Side-chain changes in a minibinder against D,D-heptose 1,7-bisphosphate phosphatase

The starting design is a 70-residue minibinder that lays its second and third helices against a patch of helix and loop on D,D-heptose 1,7-bisphosphate phosphatase from Bacillales. All structures and effects described here come from computation, and none has been measured.

Target sequence: MNVAFFDRDGTIIEDYEDHEWARVKKPVFMDGAIETLDHIQKQGYTVIIITNQYLINEGYISYEQYETINSSMLHVLKEHNISIQEVFYCPHRRDEGCRCIKPNVGMIEQALMNYPEIRLDHSFIVGDSKVDVDLATKLGIRGYGIRVTNEQPNVTLIDTISDLQFVINKNDK

Starting binder sequence: SREYEDIVRTARDFLANAPNTEANFQEAQRIVVRINIYLGTDADPEEKEVLQELRAQLLAWIAEYRRRQQ

The two are predicted to dock like this:
Amino acid sequence: MNVAFFDRDGTIIEDYEDHEWARVKKPVFMDGAIETLDHIQKQGYTVIIITNQYLINEGYISYEQYETINSSMLHVLKEHNISIQEVFYCPHRRDEGCRCIKPNVGMIEQALMNYPEIRLDHSFIVGDSKVDVDLATKLGIRGYGIRVTNEQPNVTLIDTISDLQFVINKNDK
Amino acid sequence: SREYEDIVRTARDFLANAPNTEANFQEAQRIVVRINIYLGTDADPEEKEVLQELRAQLLAWIAEYRRRQQ
Repeated sequence: MNVAFFDRDGTIIEDYEDHEWARVKKPVFMDGAIETLDHIQKQGYTVIIITNQYLINEGYISYEQYETINSSMLHVLKEHNISIQEVFYCPHRRDEGCRCIKPNVGMIEQALMNYPEIRLDHSFIVGDSKVDVDLATKLGIRGYGIRVTNEQPNVTLIDTISDLQFVINKNDK
Repeated sequence: SREYEDIVRTARDFLANAPNTEANFQEAQRIVVRINIYLGTDADPEEKEVLQELRAQLLAWIAEYRRRQQ
């Protein structure tokens, strides 16, 4: 099992300022996100979402507000024949010292526990924040940064999520 | 490296002796996690070859355990 690990906010769906999230009622997909996810799964990747949701324990939103957006996003993706294997989220505050908040590896470790068939060395991470590309570097796997880089050799800077359609090909070994 | 040597020792000891129990199923999964993370680093080609073989054996052990539980 080769995995494409996707960030959610600013990558698949639109991101907002922390204080604005409580007023968001529906996910708004990033331009080209659904098309790109379709391409990625057609290249033989399983899609797993890994998302920092410090908004929950920092009190900006409730778990129920998070679940509403997440469930609505997954429903729309299913209607487009996009299969998400699992969504891993970290609800902890940025100052809690948890092991799951990106760029810590805890959500990746949990995915590997749930799916031992994952070949992490044949997998990649994509996101729009430095924590996503830093996580990829920490794990020694490919990272794709949407308008972000850490200047490490394993990280490719891309302009939009749609650029993945030109750089991700089937049977990466 | 010390991590590589510890992973290899742990995996080989497990494969040599572990009966099909729930506790050992969880241990097999943890060893596979350690292997996957190490393989993502700049491990030597020799280390990668050994670890890929051990991973395949551990995955076969896990698959056998799952089959017996059905």

On helix 2 of the binder, Q29, R30, V33 and I37 meet a target helix bearing E109, L112 and M113. Binder V32, N36 and L39 lie along the target loop that follows, from P116 to D121. From helix 3, L59 and I62 rest on target P116, while R55 and R66 form salt bridges with target D121 and E117, respectively. Each mutant is made from the best design so far, the incumbent, and compared with it.

The first mutant changes N to D at position 36 and R to W at position 66. Binder N36 lies against target L112 and L120 and hydrogen-bonds to the backbone of I118 and L120, while R66 pairs with target E117. Together the changes lower predicted affinity. The mutant has no reliable modelled placement. A carboxylate could be a poor partner for the loop backbone, and tryptophan cannot form a salt bridge, but the two effects cannot be separated.

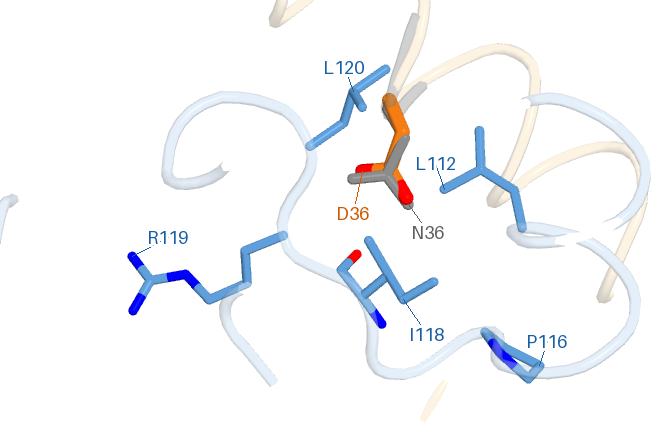
N to D at position 36, overlaid on the incumbent's pose near target L112, I118 and L120, with the old side chain gray, the new one orange and target residues blue. Throughout, dashed lines are the polar contacts of just the one model drawn; a bond that most other predictions lack is treated as absent in the text.

The next mutant combines N to K at position 36, in place of the same backbone-bonding amide, with R to L at position 55, where arginine pairs with target D121 close to the like-charged R119. With these changes, the modelled complex seems more loosely bound. Its geometry is uncertain, and the loss of either polar interaction could be responsible.

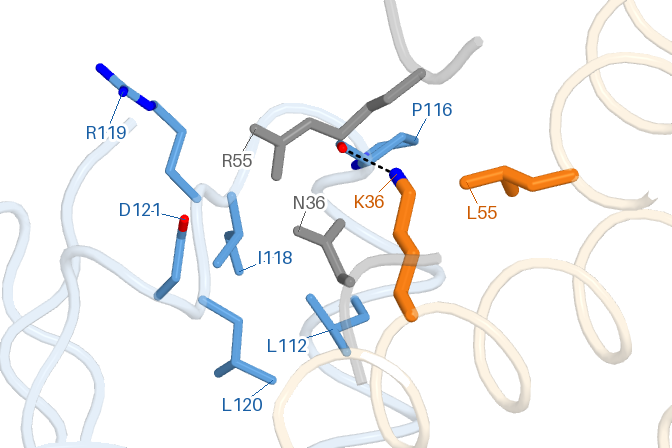
N to K at position 36 and R to L at position 55, with target L112 and loop residues including R119, L120 and D121.

A change of R to E at position 66 reverses the charge of the helix 3 residue that pairs with target E117. When it enters the binder, predicted affinity falls. No dependable contacts emerge, but a plausible cause is that glutamate turns an attraction to E117 into a repulsion.

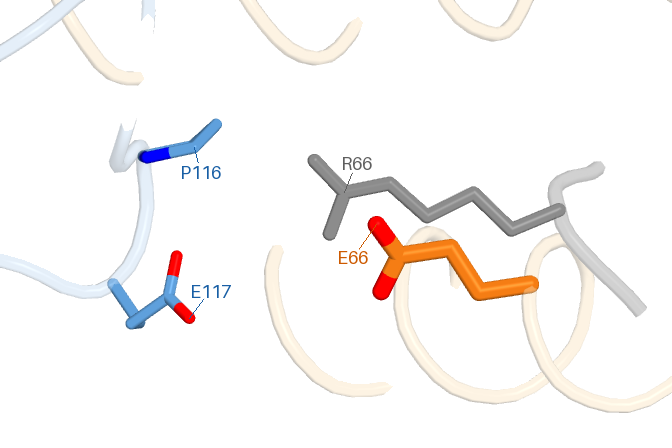
R to E at position 66, beside target P116 and E117.

Changing N to Y at position 36 puts an aromatic ring where the amide bonds to the target loop. This change lowers predicted affinity, and the starting design remains the incumbent. The binder cannot be placed with confidence. Tyrosine is probably too long to reproduce the hydrogen bonds of asparagine.

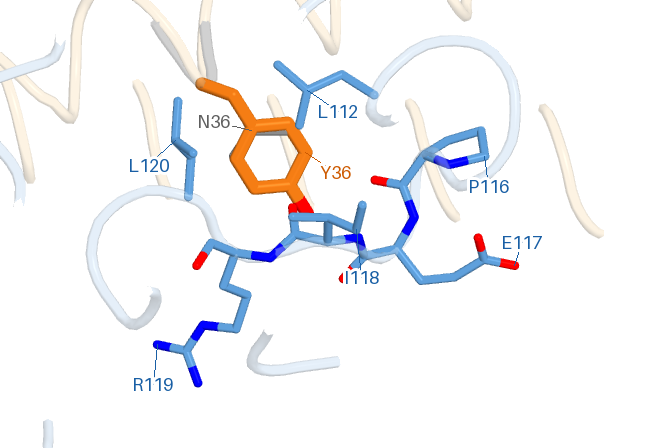
N to Y at position 36, overlaid on the incumbent's pose near target L112 and P116 through L120.

On helix 3, Q to D at position 52 replaces a residue that only grazes target D121. With this change, the modelled complex seems far more tightly bound, and the mutant becomes the incumbent. D52 makes no persistent target contact. Elsewhere, binder L59 gains contact with target E117, and R66 loses its salt bridge to that residue. These contacts do not explain so large a gain, although added negative charge near binder R55 and target R119 might ease the repulsion between them.

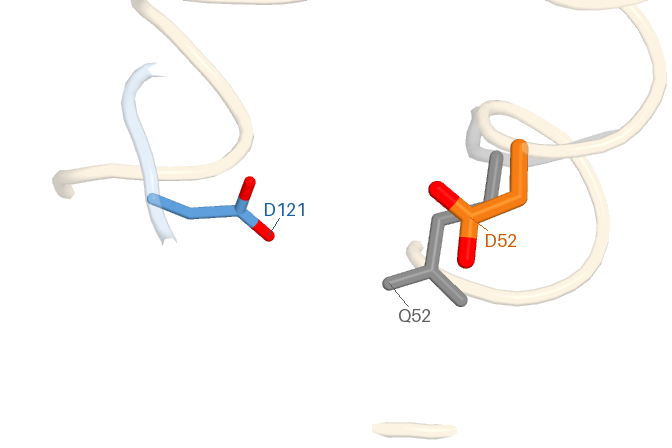
Q to D at position 52, with target D121.

In this background, N to W at position 36 exchanges the amide lying against target L112 and L120 for the largest side chain. Predicted affinity for the target falls sharply, and the model gives no trustworthy arrangement of the complex. Every mutant lacking N36 has fared worse, including those with no other change, which suggests that the loop backbone needs a compact hydrogen-bonding partner here.

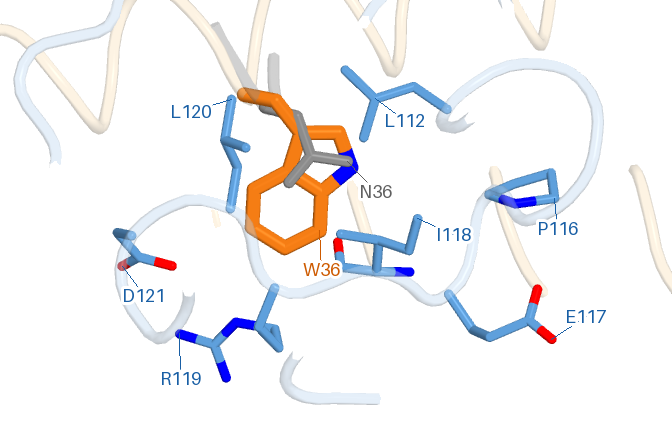
N to W at position 36, with target L112 and the loop from P116 to D121.

The change V to W at position 32 enlarges a helix 2 residue that rests on target P116. Its effect is to lower predicted affinity greatly. W32 reaches target L112 as well as P116, and binder R66 also meets P116, but binder Q29, R30 and V33 all lose their packing against target M113. The ring appears to pry helix 2 away from the methionine, costing more than it adds.

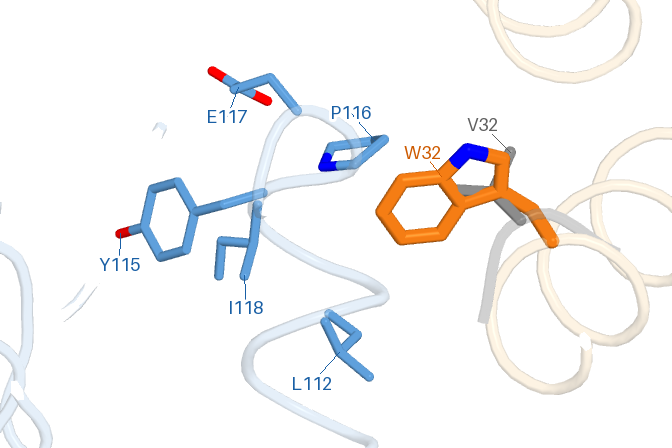
V to W at position 32, among target L112, Y115 and P116.

Farther along helix 2, G to A at position 40 adds a methyl group where glycine only brushes target D121, L139, G140 and I141. With alanine, the computed complex seems much more tightly bound, and the change is carried forward alongside D52. A40 sits against target L120 and D121, while binder L39 eases off D121. The methyl probably fills a small gap, and alanine also generally stabilizes a helix better than glycine does.

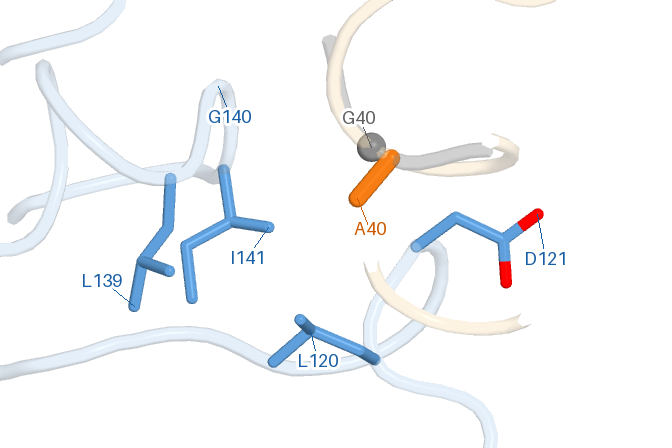
G to A at position 40, with target L120, D121 and L139 through I141.

The following mutant pairs A to V at position 40 with D to T at position 44. Binder A40 contacts target L120 and D121, whereas D44 lies in a loop with no lasting target contact. When both changes are made, predicted affinity falls steeply. V40 keeps the contacts of alanine and adds target L139 and I141, and T44 stays free of the target. The branched valine may fit awkwardly in these surroundings, but an effect of the loop change cannot be excluded.

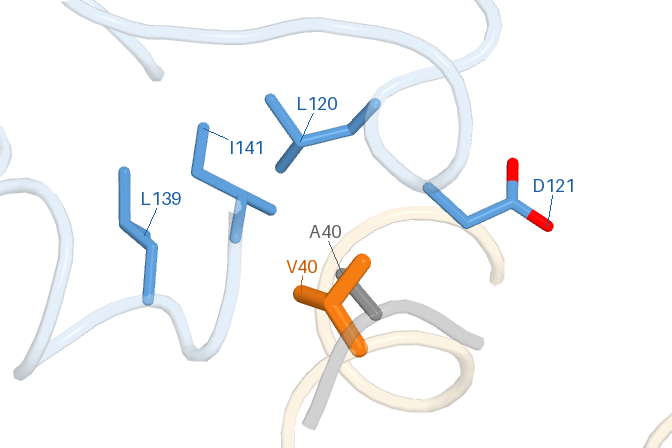
A to V at position 40, with target L120, D121, L139 and I141.

A single change of A to T at position 40 replaces the methyl that rests on target L120 and D121 with a branched, hydroxyl-bearing group. This lowers predicted affinity by a wide margin. T40 keeps both contacts, adds target I141 and hydrogen-bonds to the backbone of L139. Binder L39 returns to target D121, but binder T41 loses its contact with L139. In this sequence, a branched residue seems to gain its own contacts at the expense of the neighboring fit.

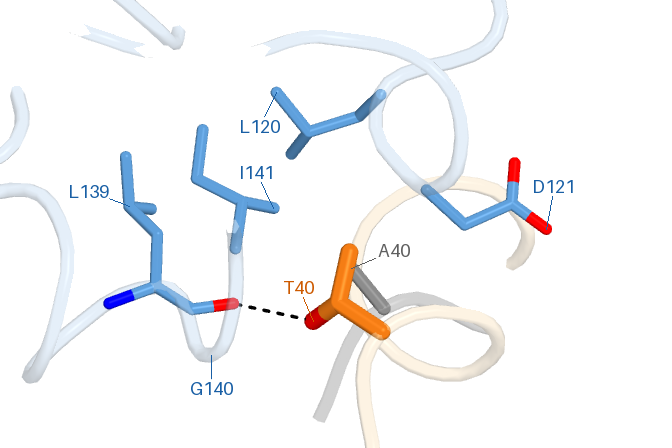
A to T at position 40, with target L120, D121 and L139 through I141.

The change Q to K at position 29 replaces a helix 2 glutamine that lies against target M113 and hydrogen-bonds to its backbone. With lysine, the modelled complex seems more tightly bound, and K29 joins A40 and D52 in the incumbent. The hydrogen bond is gone, but the side chain now spans target M113 and P116. Its slender, flexible hydrocarbon stem may suit these nonpolar residues while leaving the charged tip in solvent.

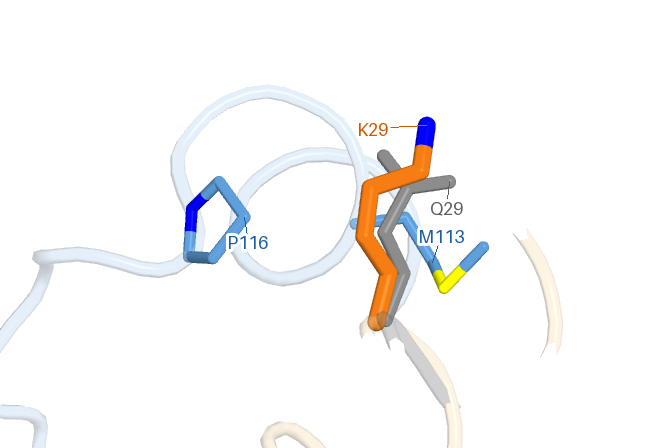
Q to K at position 29, with target M113 and P116.

Next, K to W at position 29 sets a rigid ring system where lysine lies across target M113 and P116. When tryptophan is introduced, predicted affinity falls far below that of the incumbent. The binder's position is too uncertain to assign contacts. Nonpolar character alone appears insufficient, and the site may lack room for so broad a side chain.

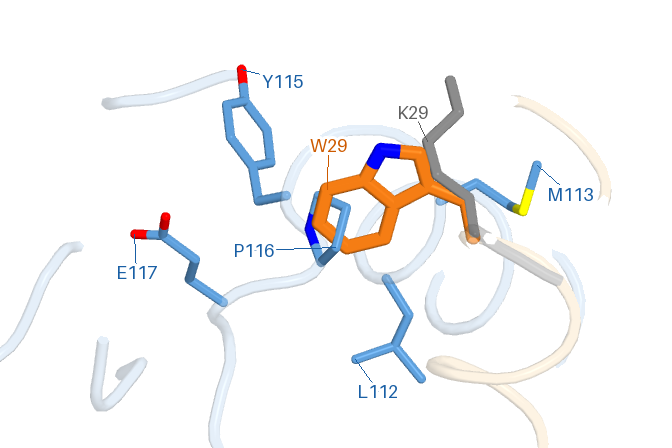
K to W at position 29, overlaid on the incumbent's pose near target M113, Y115 and P116.

The change N to Y at position 20 alters a binder loop residue that has no sustained contact with the target. It leaves predicted affinity about the same and is not retained. Y20 also stays clear of the target, which probably explains the indifference.

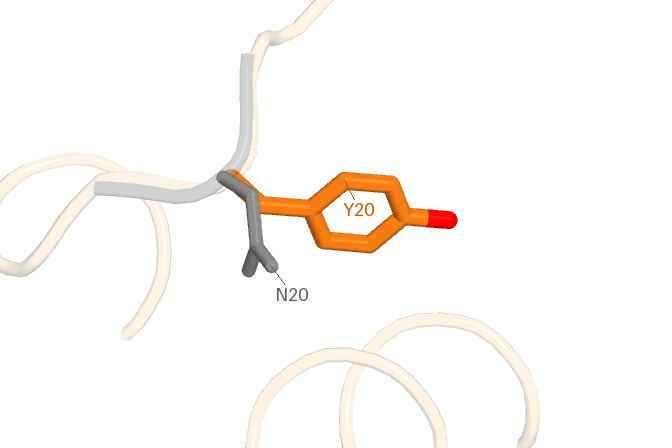
N to Y at position 20, with no target residue near enough to be drawn.

Another mutant combines L to I at position 39 with A to T at position 40. In the incumbent, L39 only skims target D121, and A40 rests on target L120 and D121. With the pair, the modelled complex seems more tightly bound, and both changes are carried forward. I39 settles against D121, while T40 contacts target L120, D121, G140 and I141 and hydrogen-bonds to the backbone of L139. Binder D52 also comes near the like-charged D121. The contrast with the earlier threonine mutant suggests that isoleucine helps T40 fit. However, I39 is not tested alone and K29 is now present too, so no single change can take the credit.

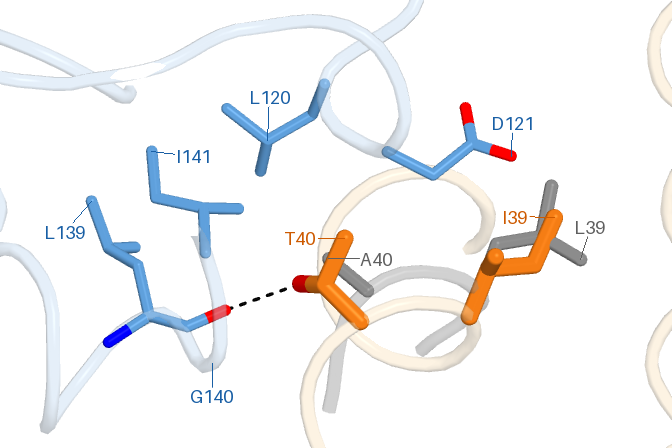
L to I at position 39 and A to T at position 40, with target L120, D121 and L139 through I141.

The change Q to E at position 26 adds a negative charge to a helix 2 residue in marginal contact with target M113. When it is made, predicted affinity roughly holds, and the incumbent stays. E26 is just as peripheral to M113, so its charge probably has little to act on.

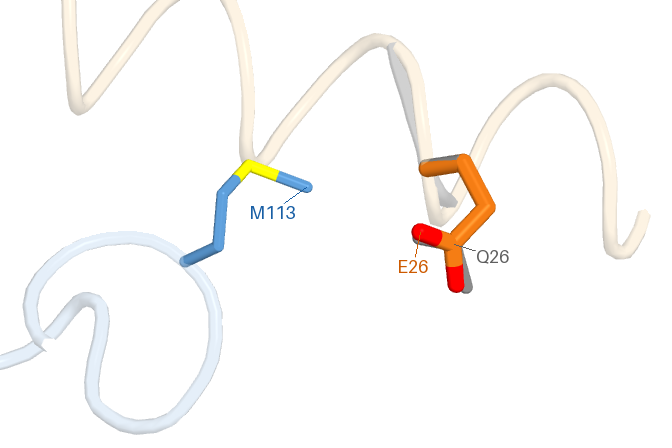
Q to E at position 26, near target M113.

The best design overall carries Q to K at position 29, L to I at position 39, G to T at position 40 and Q to D at position 52. Its interface is modelled with confidence, and it is predicted to bind far more tightly than the starting design.

Final binder sequence: SREYEDIVRTARDFLANAPNTEANFQEAKRIVVRINIYITTDADPEEKEVLDELRAQLLAWIAEYRRRQQ

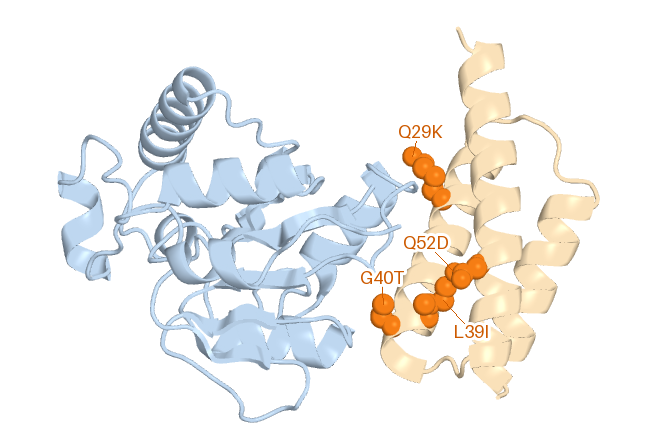
The final complex, with the target pale blue, the binder pale orange and the side chains that differ from the start as orange spheres.

For this target, the predictions favor a binder that hydrogen-bonds to the exposed backbone of I118 and L120 through asparagine at position 36. The nearby nonpolar surface of target L112, M113 and P116 is covered by modest aliphatic side chains, binder V32, V33, I37, L59 and I62, together with the flexible stems of K29 and R30. Position 40 favors a small side chain matched to its surroundings: alanine beside L39 or, better, threonine beside I39, where it bonds to the backbone of target L139 while binder T41 rests on the same residue.

Helix 3 answers the charges of the target loop. In the final model, binder K48 and R55 pair with target D121, D52 with target R119, and R66 with target E117, although some like charges also lie close together. The predictions disfavor replacing N36, placing tryptophan at position 29 or 32, reversing the charge at position 66, and using glycine or a branched residue at position 40 beside L39. Added contacts alone are a poor guide, since a larger side chain can gain them while its neighbors lose their own.